# A minibinder for Methanohalobium Gar1

The target is Gar1 from Methanohalobium, a component of the H/ACA RNA-protein complex, and the sequence used may cover just one domain.

Target sequence: MKKLGTVSHLSKSRNLIVRMDKLKPSDAFKKAPKINSVVLNKSVKPIGEINDIIGPVSHPYVIINVSRKVTDSELLNYVNERVYIK

Starting binder, 67 residues: MSLEEEYEEAKRLMEERVRRGKIPEGMEERILESIKDDEELARVFREALERGEPVISIKYPRAEESQ

Modelled complex:
């Protein structure tokens, strides 16, 4: 299980927005996580999947399509939490 | 700035990059769709575009268009 990033905020469309660590420009595309990868919390529980990766190439953000099993209160608690992929 | 102001400024800056051939039109469309209801992301893009930083969306164009 490897770190995807830290949740920045919840969008109005009920996506979790995850801020990744800064990347070298040469590595941005080669090391990017894959679209549709399952996103996990620190307890290794699936919380959603990657919808897109956007932003500055040197500091990307990940848009997470959140599982309908996750409640709105749980979503708010993810802000500032680390999230992961396999 | 409000979400609407951040979005419109980011859109204007991105349209300039599309005209210069720096961003594919399909990528612009995906980015704009993603930030239109997210003030924080819209601000991230506006600031990056003002600084001249390259921006990306890896989900562009849709798979059906690339067949």
């Amino acid at each position: 299980m490897k770190k995807l990033g830290t949740v920045s905020h919840l969008s109005k469309s009920r996506n979790l927005i995850v801020r990744m660590d800064k990347l070298k420009p040469s590595d941005a595309f080669k090391k990017a996580p894959k679209i549709n990868s399952v996103v996990l919390n620190k307890s290794v529980k699936p919380i959603g999947e990657i919808n897109d990766i956007i932003g500055p190439v040197s500091h990307p953000y990940v848009i997470i399509n959140v599982s309908r099993k996750v409640t709105d209160s749980e979503l708010l608690n993810y802000v500032n939490e680390r999230v992961y992929i396999k | 700035m409000s979400l609407e102001e951040e979005y419109e400024e980011a859109k204007r800056l991105m349209e300039e990059r599309v005209r210069r051939g720096k961003i594919p039109e399909g990528m612009e469309e995906r980015i704009l769709e993603s930030i239109k209801d997210d003030e924080e992301l819209a601000r991230v893009f506006r600031e990056a575009l003002e600084r001249g930083e390259p921006v990306i969306s890896i989900k562009y164009p849709r798979a059906e268009e690339s067949q």

The site on Gar1 includes strand residues His9, Ile17, Asn51 to Ile54 and Tyr61, and loop residues Ile35 and Gly55 to Ser58. The binder meets it mainly with helix 3, helix 4 and the loops leading into them.

All structures and outcomes here are computer predictions, not measurements. Each round is compared with the baseline, the best design so far. Mutated residues always belong to the binder.

## Round 1: Glu40 to isoleucine, Ile58 to glutamine

With isoleucine in place of Glu40 and glutamine in place of Ile58, computed binding goes up. On helix 3, Ile40 still touches the target's His9 but gives up glutamate's hydrogen bond to it. On helix 4, Gln58 keeps the backbone hydrogen bonds to the target's Asp52 and Ile53 while losing contact with Ile35. These losses do not explain the gain, and neither mutation can be credited alone. Both enter the baseline.

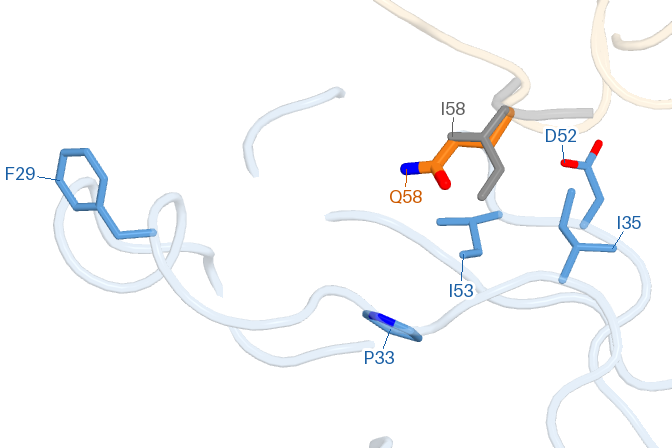
Glutamine in place of Ile58 near the target's Ile35, Asp52 and Ile53, with the old side chain gray, the new one orange and target residues blue. Each close-up shows one of several predicted models, with close polar atoms joined by dashes; a bond that most other predictions lack is treated as absent in the text.

## Round 2: Ile40 to valine, Leu41 to isoleucine

Valine in place of Ile40 and isoleucine in place of Leu41 send computed binding sharply down. Val40 still meets Gar1's His9, while Ile41 keeps leucine's contacts with Ile17 and Tyr61 and adds His9. Branching close to the backbone may suit this helix poorly, but the contacts show no clear cause. The baseline stands.

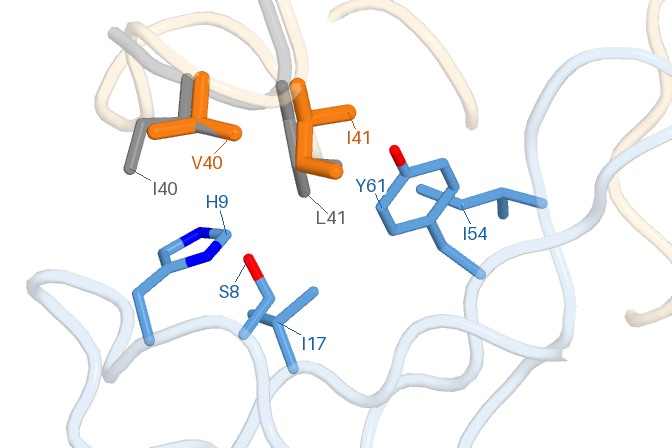
Valine in place of Ile40 and isoleucine in place of Leu41, with the target's His9, Ile17 and Tyr61.

## Round 3: Ile56 to phenylalanine

Phenylalanine in place of Ile56 leaves computed binding about level. This loop residue keeps its backbone hydrogen bond to the target's Gly55, and the ring spreads its contact from Val57 alone to Ile53 through Val57, plus Pro60. Covering more surface is not enough here, and Ile56 stays.

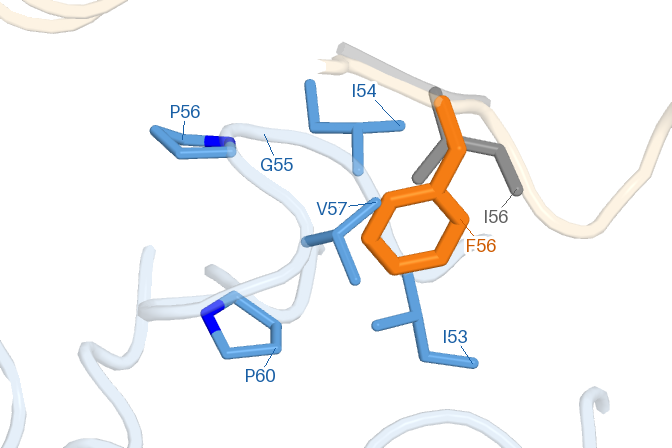
Phenylalanine in place of Ile56, beside target residues Ile53 to Val57 and Pro60.

## Round 4: Pro54 to leucine

Computed binding goes down with leucine in place of Pro54. Both residues rest against the target's Val57 and form a backbone hydrogen bond with it. Proline's rigid ring may hold the binder's loop in shape for that pairing, and it is retained.

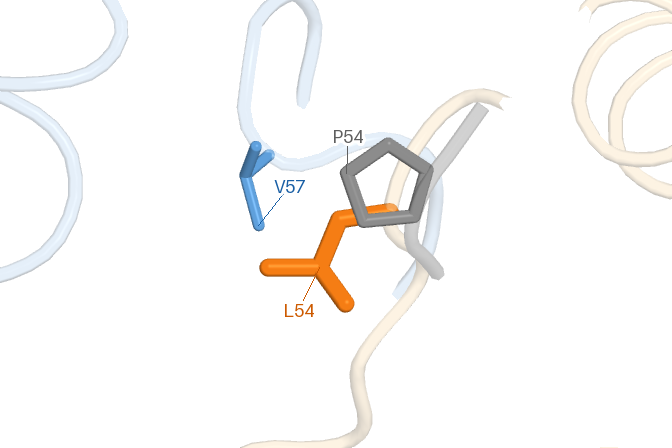
Leucine in place of Pro54, next to the target's Val57.

## Round 5: Phe45 to threonine, Gln58 to isoleucine

Putting threonine in place of Phe45 and isoleucine in place of Gln58 lowers computed binding. Phe45, on helix 3, covers the target's Ile54 and Gly55, whereas the small threonine makes no lasting contact. Ile58 regains the target's Ile35 as the binder's Lys59 loses it. The missing ring is a plausible cause, though reversing an earlier mutation may also count. Neither is kept.

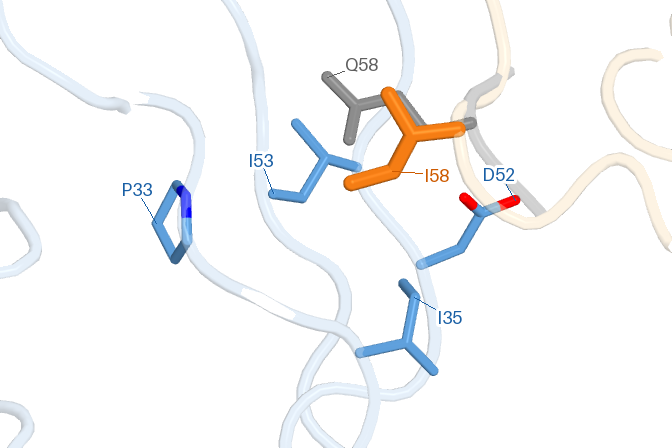
Isoleucine in place of Gln58, with the target's Ile35, Asp52 and Ile53.

## Round 6: Lys59 to arginine

Arginine in place of Lys59 makes little difference to computed binding. Either positive side chain on helix 4 lies against the target's Ile35 and Asp52 and hydrogen-bonds to Asn51. Arginine also reaches the Asn51 backbone, to no apparent benefit, so lysine remains.

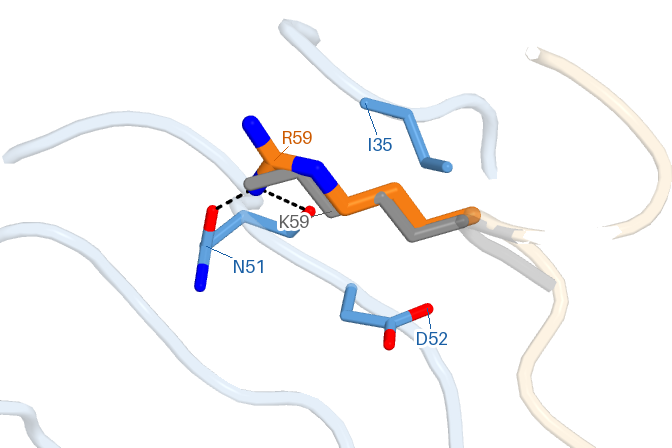
Arginine in place of Lys59, near the target's Ile35, Asn51 and Asp52.

## Round 7: Arg30 to serine, Val44 to tryptophan

With serine in place of Arg30 and tryptophan in place of Val44, computed binding falls steeply. Serine on helix 2 cannot replace arginine's salt bridge to the target's Asp52. On helix 3, Trp44 keeps valine's contacts with Gar1's Pro56 and Tyr61 and extends to His59. The lost charge pair, the added bulk or both could be responsible. Both mutations are dropped.

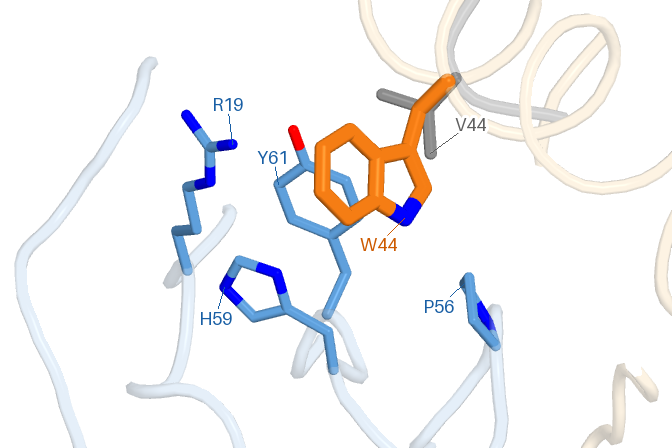
Tryptophan in place of Val44, among the target's Pro56, His59 and Tyr61.

## Round 8: Pro61 to isoleucine

Isoleucine in place of Pro61 raises computed binding. Neither residue makes a lasting contact with Gar1, but the binder's neighbouring Arg62 now settles against the target's Ile35. Proline lacks the backbone NH that helices use for hydrogen bonding, so removing it may let helix 4 sit better. Ile61 joins the baseline.

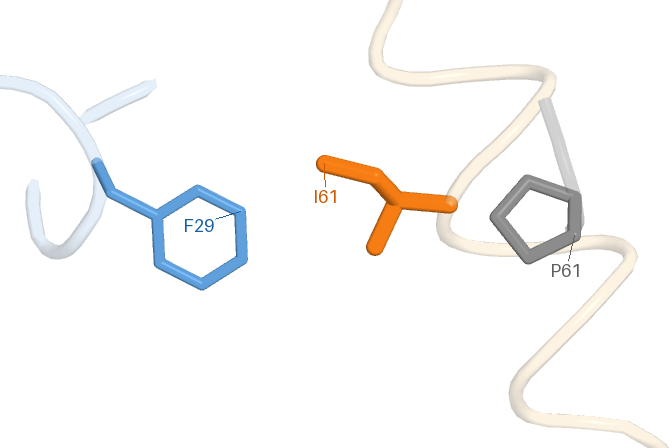
Isoleucine in place of Pro61, shown with the target's Phe29.

## Round 9: Lys59 to arginine

On the updated baseline, arginine in place of Lys59 leaves computed binding essentially unchanged. Contacts with the target's Ile35 and Asp52 persist, and the hydrogen bond to Asn51 moves to that residue's backbone. Lysine stays.

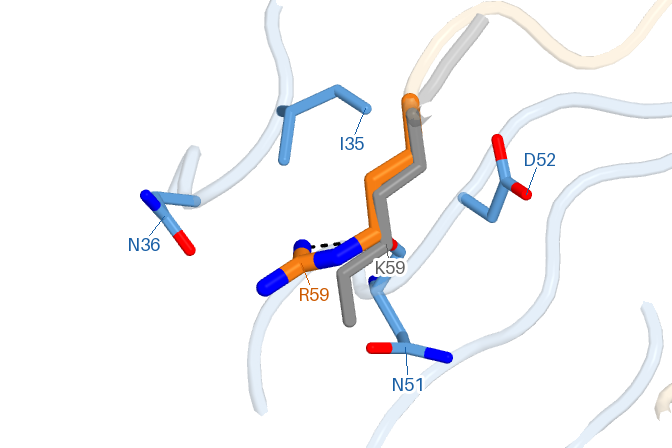
Arginine in place of Lys59, with the target's Ile35, Asn36, Asn51 and Asp52.

## Round 10: Arg62 to tyrosine

Computed binding holds steady with tyrosine in place of Arg62. The ring leans on the target's Ile35 as arginine's long chain does, suggesting that this helix 4 position does not need a positive charge. The baseline is unchanged.

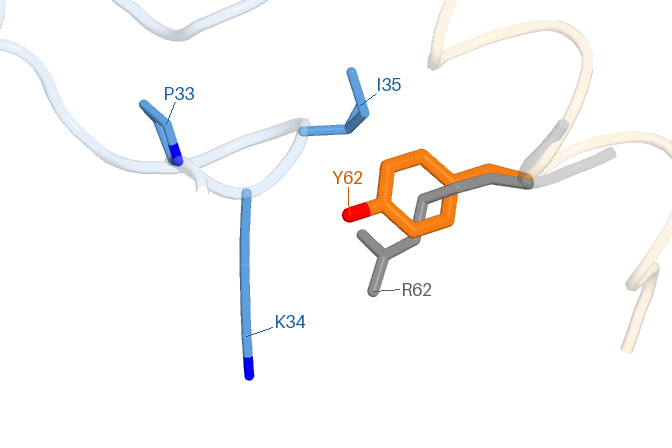
Tyrosine in place of Arg62, beside the target's Pro33, Lys34 and Ile35.

## Round 11: Ile56 to phenylalanine, Arg62 to glutamate

Phenylalanine in place of Ile56, together with glutamate in place of Arg62, takes computed binding up. Phe56 lies across the target's Ile53, Gly55 to Val57 and Pro60. Glu62 keeps contact with Gar1's Ile35 and adds a hydrogen bond to its backbone, and the binder's Gln58 now touches Ile35 too. Phe56 alone was neutral on an earlier baseline, so the gain may come from Glu62 or from the combination. Both are carried forward.

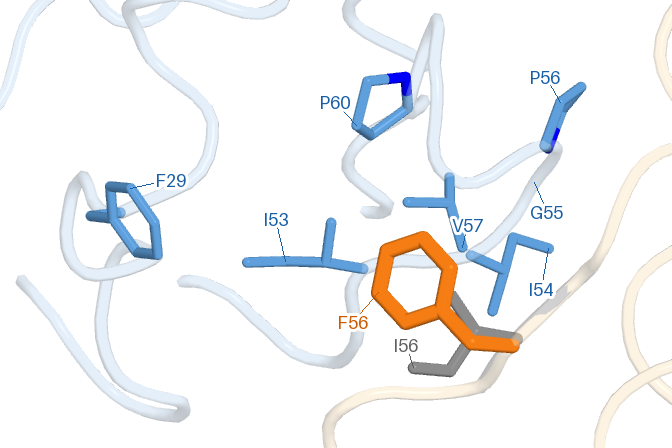
Phenylalanine in place of Ile56, with the target's Ile53 to Val57 and Pro60.

## Round 12: Ser34 to leucine, Leu41 to threonine

Leucine in place of Ser34 and threonine in place of Leu41 bring computed binding down. Leu34 reaches from helix 2 to the target's Asp52, Ile54 and Ile63, making fuller contact than serine. Thr41, however, only grazes Gar1's His9 and Ile17 and loses Tyr61. As in round 2, a decline accompanies the loss of Leu41, though again with a second mutation present. Neither is adopted.

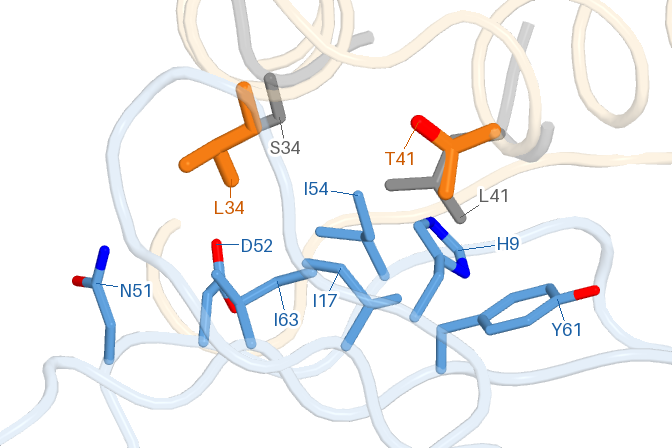
Leucine in place of Ser34 and threonine in place of Leu41, with the target's Ile17, Ile54, Tyr61 and Ile63.

## Round 13: Phe56 to asparagine, Ser57 to aspartate

Computed binding drops heavily with asparagine in place of Phe56 and aspartate in place of Ser57. Asn56 hydrogen-bonds to the target's backbone at Ile53 and Gly55 but gives up most of the ring's nonpolar contacts. Asp57 loses serine's hydrogen bond to the target's Asp52, and the like charges may repel. The binder shifts position, and its Gln58 loses its backbone hydrogen bonds. The baseline stands.

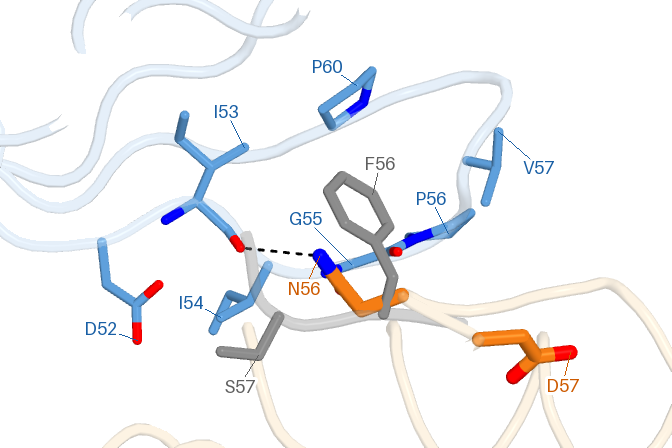
Asparagine in place of Phe56 and aspartate in place of Ser57, along the target's Asp52 to Val57.

## Round 14: Asp38 to lysine, Lys59 to arginine

With lysine in place of Asp38 and arginine in place of Lys59, computed binding goes far down. The complex can no longer be modelled reliably, so new contacts cannot be read. Arg59 has been neutral so far, which points to the charge reversal at loop residue Asp38, whose carboxylate can accept a hydrogen bond from the target's His9. Both mutations are discarded.

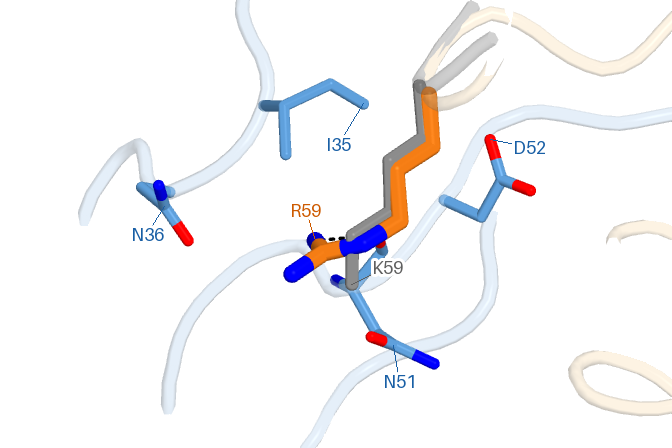
Arginine in place of Lys59, drawn with the target's Ile35, Asn51 and Asp52.

## Round 15: Glu62 to aspartate

Aspartate in place of Glu62 barely moves computed binding. The shorter side chain only brushes the target's Ile35 and loses the hydrogen bond to its backbone, so that bond seems dispensable and is a doubtful explanation for round 11. Glu62 remains.

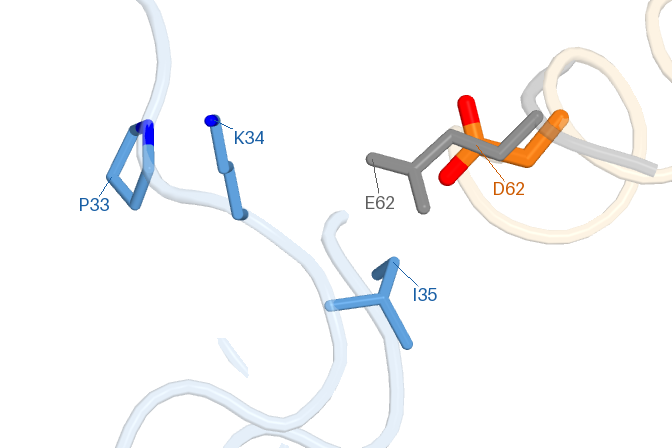
Aspartate in place of Glu62, near the target's Pro33, Lys34 and Ile35.

## Round 16: Lys59 to arginine

Arginine in place of Lys59 gives much the same computed binding. It again meets the target's Ile35, Asp52 and the Asn51 backbone. Because this is the baseline used in round 14, the result strengthens the case against Lys38. Lys59 is kept.

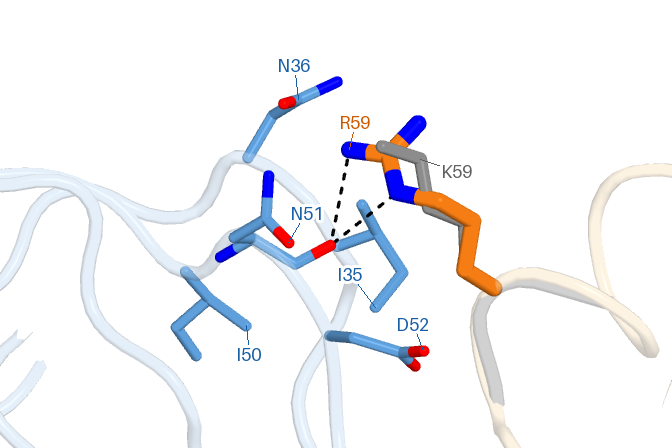
Arginine in place of Lys59, surrounded by the target's Ile35, Asn36 and Ile50 to Asp52.

## The resulting design

The best design is the baseline from round 11, carrying Ile40, Phe56, Gln58, Ile61 and Glu62. Its computed binding is far above that of the starting binder, and its interface is predicted with confidence.

Final sequence: MSLEEEYEEAKRLMEERVRRGKIPEGMEERILESIKDDEILARVFREALERGEPVFSQKYIEAEESQ

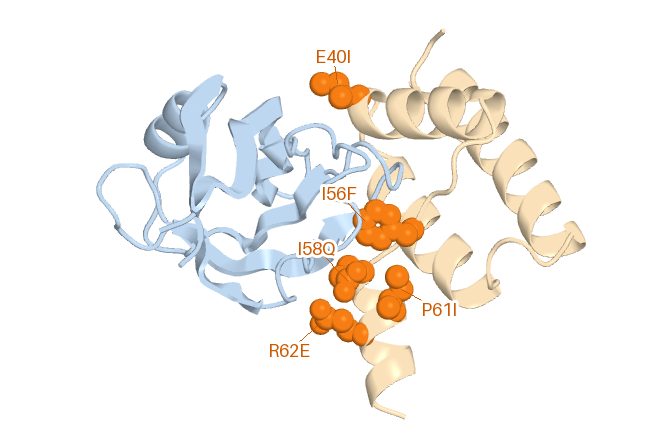
The whole final complex, with the target pale blue, the binder pale orange and side chains that differ from the start as orange spheres.

## What Gar1 wants from a binder

The predictions favor a nonpolar face on binder helix 3: Leu41 against the target's Ile17 and Tyr61, compact Val44 against Pro56 and Tyr61, and aromatic Phe45 over Ile54 and Gly55. They also favor backbone pairing from binder residues 54, 56 and 58 to the target's Val57, Gly55 and Ile53, with proline at 54 and a nonpolar side chain at 56.

Around this core, the favored binder offers Asp38 to the target's His9, and Arg30 and Ser57 to its Asp52. Lysine or arginine serves at binder position 59, isoleucine does better than proline at 61, and 62 tolerates several side chains.

The predictions argue against lysine at 38 and leucine at 54. Less certainly, since they come in paired mutations, they also disfavor small polar residues at 30, 41, 45 or 56, isoleucine at 41, tryptophan at 44 and aspartate at 57, facing the target's Asp52.